How can a binder fit a surface where oily side chains lie among charged ones? This site on a nucleoid-associated protein from Pseudonocardiaceae spans helices, strands and a loop, and mixes leucines and alanines with acids, arginines and amides. Covering the nonpolar groups can pay, but burying their polar neighbors without partners carries a cost. Every verdict on binding here is calculated from predicted structures, and nothing is measured.

The target sequence: MRDRQQRLEHMKRTFEEQSAKAGDVQRAMRELRGQGRSPDGAVTVTAAPSGAVVDLQLTEEALRRTPSALRADILSAIQMATQNATQLLDDAVGPITGNRLERIKQGLRHRDPAQEPGDG

The starting nanobody (VHH): EVQLVESGGGVVQPGGSLRLSCAASGFTFSLRLMYWYRQAAGIERELIAAIISPTIPLEVDSVKGRFTISRDNSENTMYLQMNSLRAEDTGLYYCATEDQFAPGRGPAYWGQGTLVTVSS

The predicted pose of the binder on its target:
């Protein structure tokens, strides 16, 4: 009797934890936005983790570009914004203690001036 | 320019409570991963809590159940509610945020810190 009640309470806690995690993912997908910008800062994009663009900001300098150059800058900023949104999603749904902090500390090598976001 | 200003530190007896605030400006607060760190004398700063959205807070195990991180995006302010304080919680408490275009690389901007002293 007591062992059955303990197993039921454990199963209930496990279900509640999984339901809360699923809720966090749904909220994160809805709420999180990433930002990207062109190398010169003339184009800034805000995007959801799905890749949906929710804002596009252009400076006057951006409007002085050829259509081909502006298109390339916009597409590059969209890719960066989407990648940053998915990084924030991963941070929001992953454990932050230990593993997250450890990755952040190891990522401190990002001070390497040759390291850029790439097609990697 | 990114500015982070902590407040609310002070002297409190063991078992007491304090609420820290971090006022933020110069960036889109609602889109940023925010952190609380603390630094005791002679020790590296340690991550104690992080928050991505008002509904996705995370406290590290050593303070879980005693500290609660929260944010108010309409006031551009993050909070740390500290309960059941212990002498080992004494230290400088910093808020921090990452570069908005490079999430997942750890804190890039720091406040000046607010001192918490827990002593009998």
């Amino acid at each position: 009797m007591r062992d059955r009640q303990q197993r039921l309470e454990h199963m209930k806690r496990t279900f509640e934890e999984q339901s809360a995690k699923a809720g966090d993912v749904q909220r994160a997908m809805r709420e999180l936005r990433g930002q990207g910008r062109s190398p010169d800062g003339a184009v800034t994009v805000t995007a959801a983790p799905s890749g949906a663009v929710v804002d596009l900001q252009l400076t006057e300098e951006a409007l002085r570009r050829t259509p081909s150059a502006l298109r390339a800058d916009i597409l590059s900023a969209i890719q960066m914004a989407t990648q940053n949104a998915t990084q924030l999603l991963d941070d929001a749904v992953g454990p932050i203690t230990g593993n997250r902090l450890e990755r952040i500390k190891q990522g401190l090598r990002h001070r390497d001036p040759a390291q850029e976001p790439g097609d990697g | 320019e990114v500015q982070l200003v902590e407040s609310g530190g002070g002297v409190v007896q063991p078992g007491g409570s304090l609420r820290l605030s971090c006022a933020a400006s110069g960036f889109t607060f609602s889109l940023r991963l925010m952190y609380w760190y603390r630094q005791a004398a002679g020790i590296e700063r340690e991550l104690i809590a992080a928050i991505i959205s008002p509904t996705i807070p995370l406290e590290v195990d050593s303070v879980k159940g005693r500290f609660t991180i929260s944010r108010d995006n309409s006031e551009n302010t993050m909070y740390l509610q500290m309960n059941s304080l212990r002498a080992e919680d004494t230290g400088l408490y910093y808020c921090a945020t990452e570069d908005q275009f490079a999430p997942g690389r750890g804190p890039a901007y720091w406040g000046q810190g607010t001192l918490v002293t827990v002593s009998s």

Numbering runs sequentially along each chain and follows no antibody scheme. In the starting design, which is the current lead at the outset, binder L31 in CDR1 lies against target R33 and Q35. From CDR2, A50, I52, I56 and L58 cover a patch that includes target A28, L32, A92 and I96, while S53 hydrogen-bonds to target E31. From CDR3, F101 reaches the target's strands, P103 rests on a helix, and E98 sits near target D91.

What does L58F+F101L do to the starting design? It is predicted to weaken binding. Binder L58 ordinarily touches target I96, while F101 lies across target Q35, G36, R37, T44 and M80 and makes a backbone hydrogen bond to N84. Leucine may cover that broad patch less well than a flat ring, or the new phenylalanine may crowd CDR2. The candidate has no reliable placement on the target, and neither edit can be singled out.

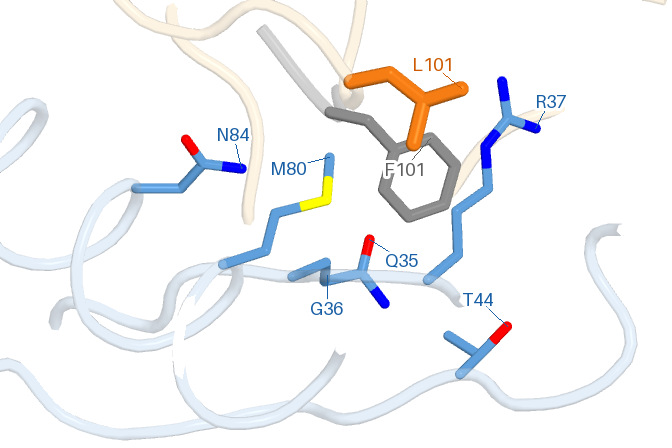
F101L is laid onto the earlier pose, with the old side chain gray, the new one orange, and target Q35, G36, R37, T44, M80 and N84 blue. These views use one predicted model apiece and draw its polar contacts as dashes; only those that persist from model to model count as bonds in the text.

How does replacing two CDR3 prolines, P103L+P107A, fare? The calculation disfavors it. Binder P103 sits against target N84, Q87 and L88, whereas P107 has no lasting contact. Proline restricts the backbone, so the edits could cost both local fit and loop shape, though the model settles on no bound arrangement that would show this.

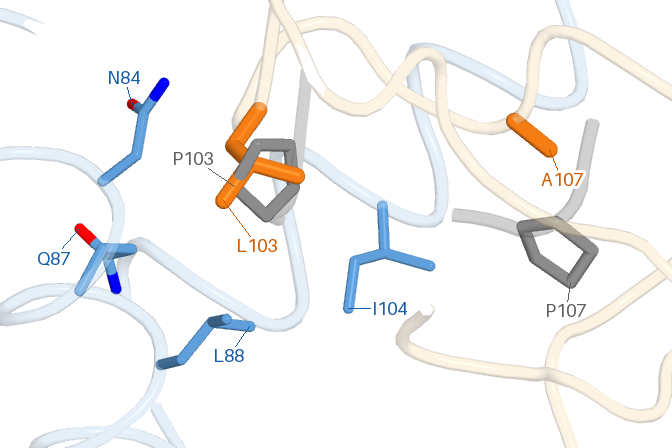
P103L+P107A is shown with target N84, Q87, L88 and I104.

Does L31T+T55G help or hurt? By the model, this candidate is less likely to bind, and its position is uncertain. Threonine offers less nonpolar surface than the leucine that meets target R33 and Q35. Binder T55 only grazes target D24, R27 and E31, but a glycine there could loosen CDR2, so either edit may be responsible.

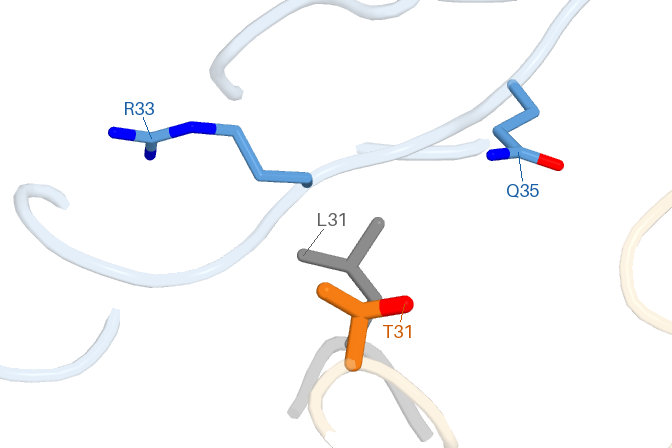
L31T appears beside target R33 and Q35.

What follows from two threonines in CDR3, F101T+R105T? Predicted binding weakens, and no dependable pose emerges. A short, branched side chain probably cannot span the surface that F101 covers from target Q35 to M80. Binder R105, which brushes target I104 and L108, changes too, so the loss cannot be assigned to the ring alone.

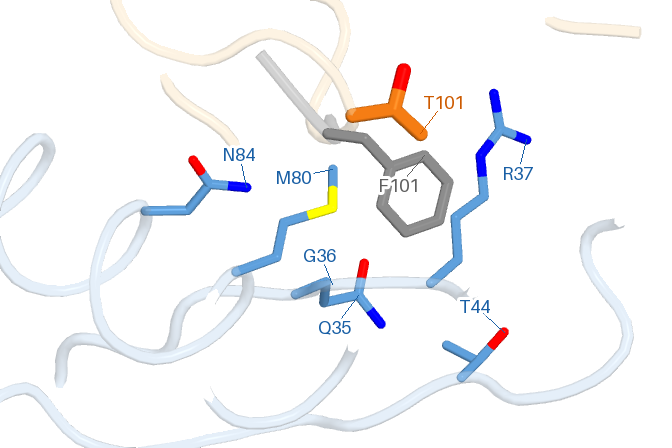
F101T is overlaid on the earlier pose among target Q35, G36, R37, T44, M80 and N84.

How does L31N+F101A compare with the current lead? It is disfavored by the calculation, which cannot place it with confidence. Asparagine puts a polar amide where leucine leans on target R33 and Q35, and alanine cuts the side chain facing the strands to a methyl group. Lost nonpolar packing is a plausible cause at either position.

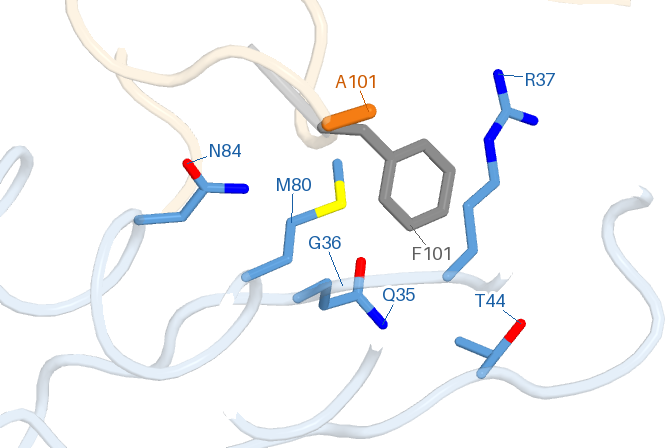
F101A is superimposed on the earlier pose with target Q35, G36, R37, T44, M80 and N84.

What happens when L33F enlarges a CDR1 side chain? Predicted binding is about the same, and the edit is not kept. Leucine only skims target L88 and D91, whereas phenylalanine presses against both and against target L32 and A92. The pose shifts, bringing binder Y37, S53 and P54 into new contacts while binder I52 leaves target L32. A richer set of contacts need not make a better interface.

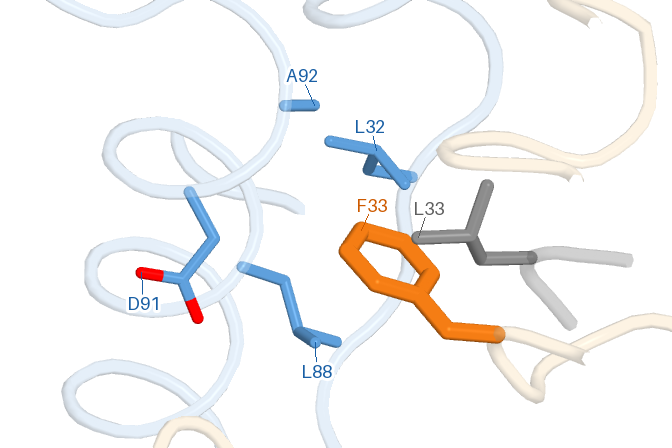
L33F is drawn with target L32, L88, D91 and A92.

What is the effect of R105A alone? The nanobody becomes less likely to bind, by the model. This CDR3 arginine makes only glancing contact with target I104 and L108, yet without it there is no well-defined pose. The contacts do not explain the result; an influence on loop shape or overall charge is possible.

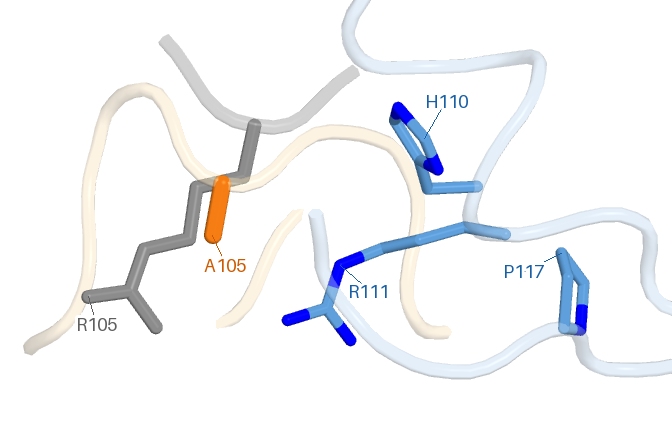
R105A is shown with target H110, R111 and P117.

Where does Y35I+P103R stand? The calculation disfavors it and leaves its placement unresolved. Binder Y35 in CDR1 has no consistent target contact at this stage, though it may support nearby loops. Arginine at 103 puts a long, charged chain where compact proline fits target N84, Q87 and L88. Both candidates that replace P103 fall behind, which suggests that proline suits this spot, but each carries a second edit.

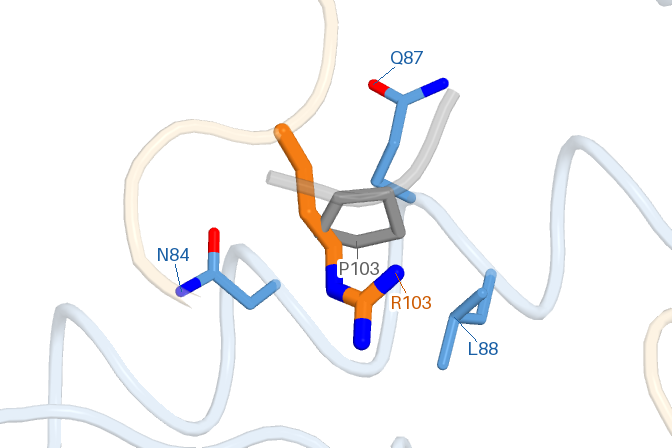
P103R appears with target N84, Q87 and L88.

What does E98H+P107V, both in CDR3, bring? It is predicted to strengthen binding and becomes the current lead. Binder E98 holds a negative charge close to that of target D91, whereas the mostly neutral histidine settles against target L88. As the pose shifts, binder Q100 gains a hydrogen bond to target Q35, binder L33 and I56 meet target L88 and R27 respectively, and P103 leaves target Q87. Relief of repulsion is a reasonable inference. Position 107 still has no stable contact, but valine could reshape the loop, so the credit belongs to the pair.

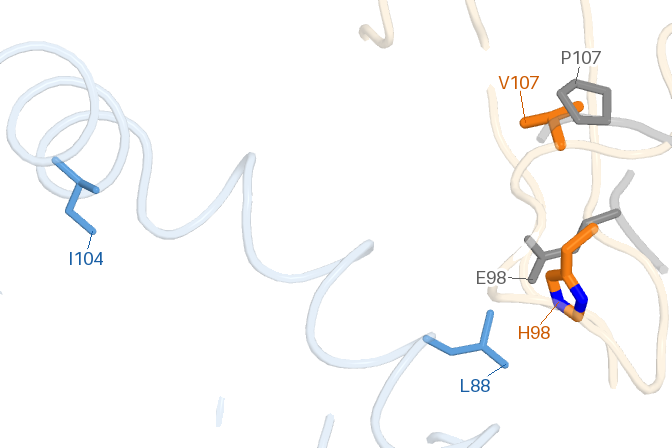
E98H+P107V is drawn with target L88 and I104.

How does this current lead respond to Q100L in CDR3? It is less likely to bind, by the model, so glutamine stays. Leucine still touches target Q35 but cannot reproduce the side-chain hydrogen bond. Binder F101 also loses target T44, and new contacts from binder I56 and P103 to target D24 and Q87 apparently do not compensate.

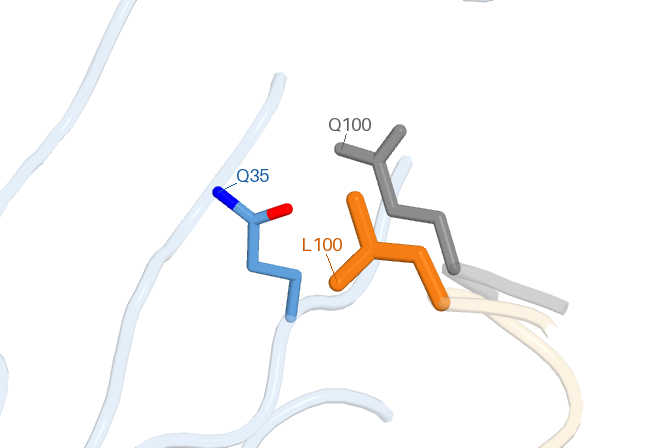
Q100L is shown beside target Q35.

What comes of removing one carbon from CDR2 with I56V? The calculation strongly favors it, and it joins the current lead. Isoleucine contacts target R27 and A28; valine contacts R27 and E31, and binder L58 now reaches target D24. A smaller side chain with the same branching near the backbone may let the loop sit better on the helix, although such modest changes do not fully explain so large a gain.

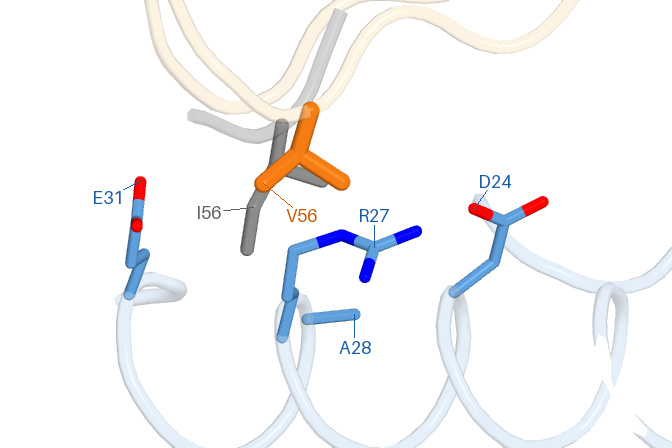
I56V appears among target D24, R27, A28 and E31.

Does G106Q alter the picture? The prediction is essentially unchanged, and glycine is retained. Neither residue at this CDR3 position holds a steady contact with the target, so the added amide presumably has little to gain or disturb.

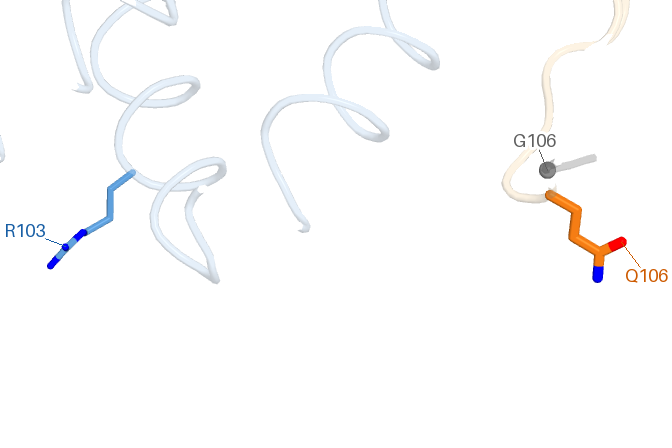
G106Q is drawn with target R103.

What does S53R do in CDR2? It is predicted to weaken binding. Serine's hydrogen bond to target E31 gives way to packing and a salt bridge with the same residue. However, the new positive charge also lies near target R33, and binder L58 loses touch with target A92. Repulsion and added bulk may outweigh the ion pair, which is why a charge has to be judged against all its neighbors.

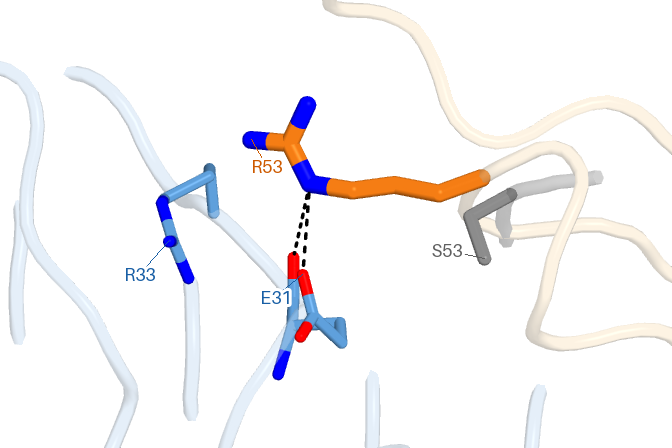
S53R is shown with target E31 and R33.

How does L33V in CDR1 fare? This candidate is more likely to bind, by the model, and becomes the current lead. Leucine at this stage rests on target L88 and A92, while valine meets target L32 instead. Since the larger phenylalanine makes little difference in the starting design, where the side chain sits may matter more than how much it covers.

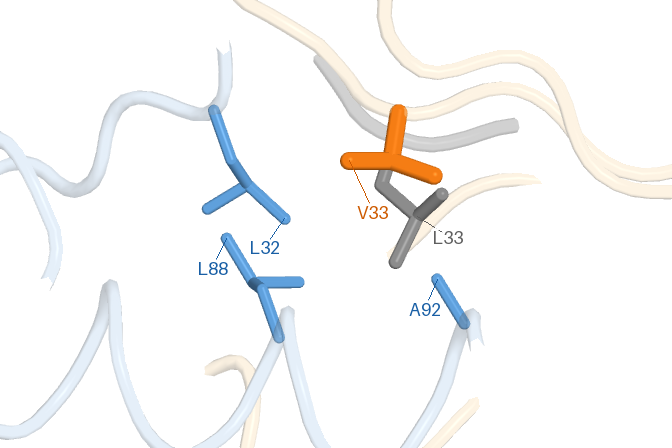
L33V appears with target L32, L88 and A92.

With valines at binder positions 33 and 56, what does Q100L do? The calculation again disfavors it. Contact with target Q35 survives and the hydrogen bond disappears, this time without other contacts changing. The same result in two backgrounds supports the inference that this position needs a polar partner for target Q35.

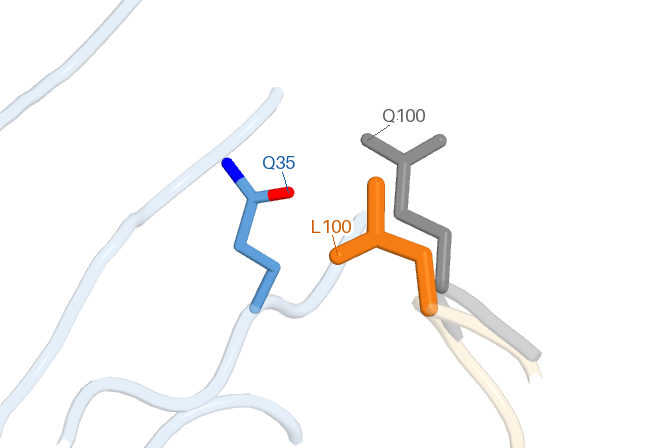
Q100L is drawn next to target Q35.

What about shortening another CDR2 isoleucine, with I52V? Predicted binding stays about level, and isoleucine remains. The side chain keeps target L32 while exchanging target A28 for E31, apparently an even trade. The same substitution can thus have quite different effects at nearby positions of one loop.

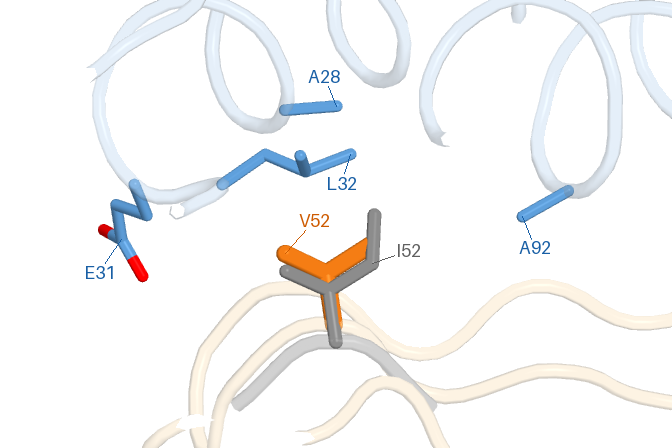
I52V is shown among target A28, E31, L32 and A92.

What results from placing opposite charges in CDR2 with S53R+V56D? The candidate is far less likely to bind, by the model, and is set aside. Binder R53 touches target E31 with neither a hydrogen bond nor a salt bridge, and lies near the like charge of target R33. Binder D56 still contacts target R27 and E31 and hydrogen-bonds to the backbone of A28, but burying an acid beside E31 is probably costly. In CDR1, L31 loses target R33, and V33 moves from target L32 to L88. Arginine alone is already disfavored in an earlier lead, and aspartate's share is not isolated.

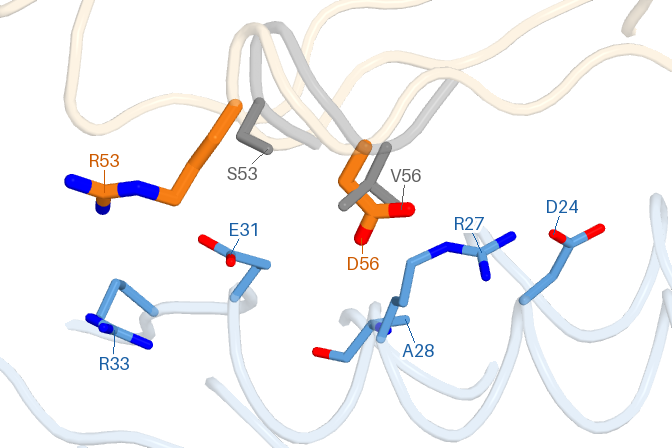
S53R+V56D appears with target D24, R27, A28, E31 and R33.

The best design overall carries L33V+I56V+E98H+P107V. The calculation favors it far above the start, and its interface is predicted with confidence.

Its sequence: EVQLVESGGGVVQPGGSLRLSCAASGFTFSLRVMYWYRQAAGIERELIAAIISPTVPLEVDSVKGRFTISRDNSENTMYLQMNSLRAEDTGLYYCATHDQFAPGRGVAYWGQGTLVTVSS

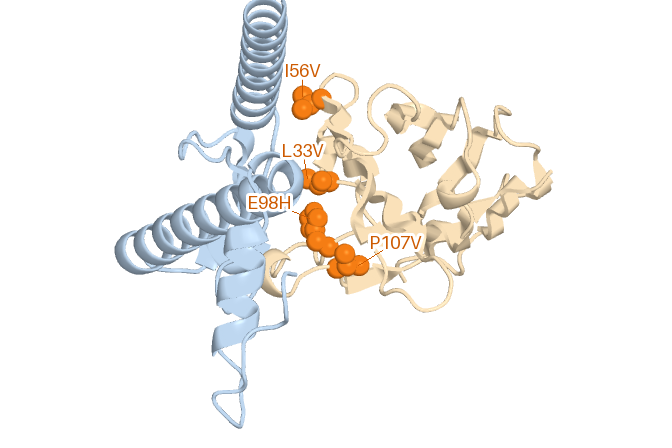
The whole final complex shows the target in pale blue and the binder in pale orange, with side chains that differ from the start as orange spheres.

Against this target, the predictions favor compact nonpolar side chains around the helix and loop running from target D24 to L32. Valine is preferred at binder positions 33 and 56, and either isoleucine or valine serves at 52. Binder L58 extends that surface across target D24, V93 and I96, while binder L31, Y35 and L47 meet target R33, A92 and P95 respectively. In CDR3, the favored design keeps aromatic F101 on the strands and P103 against target N84 and L88, and places H98 on L88 in company with V107. The evidence for these CDR3 choices, as for L31, Y35 and L58, comes only from paired edits.

The favored polar contacts are specific: binder S53 and T55 hydrogen-bond to target E31, Q100 pairs with target Q35, and framework D61 forms a salt bridge with target K21. The predictions argue against arginine at binder position 53, a purely nonpolar residue such as leucine at 100, and trimming R105 to alanine. More tentatively, they discourage acids at binder positions 56 and 98, where target E31 and D91 already supply negative charge.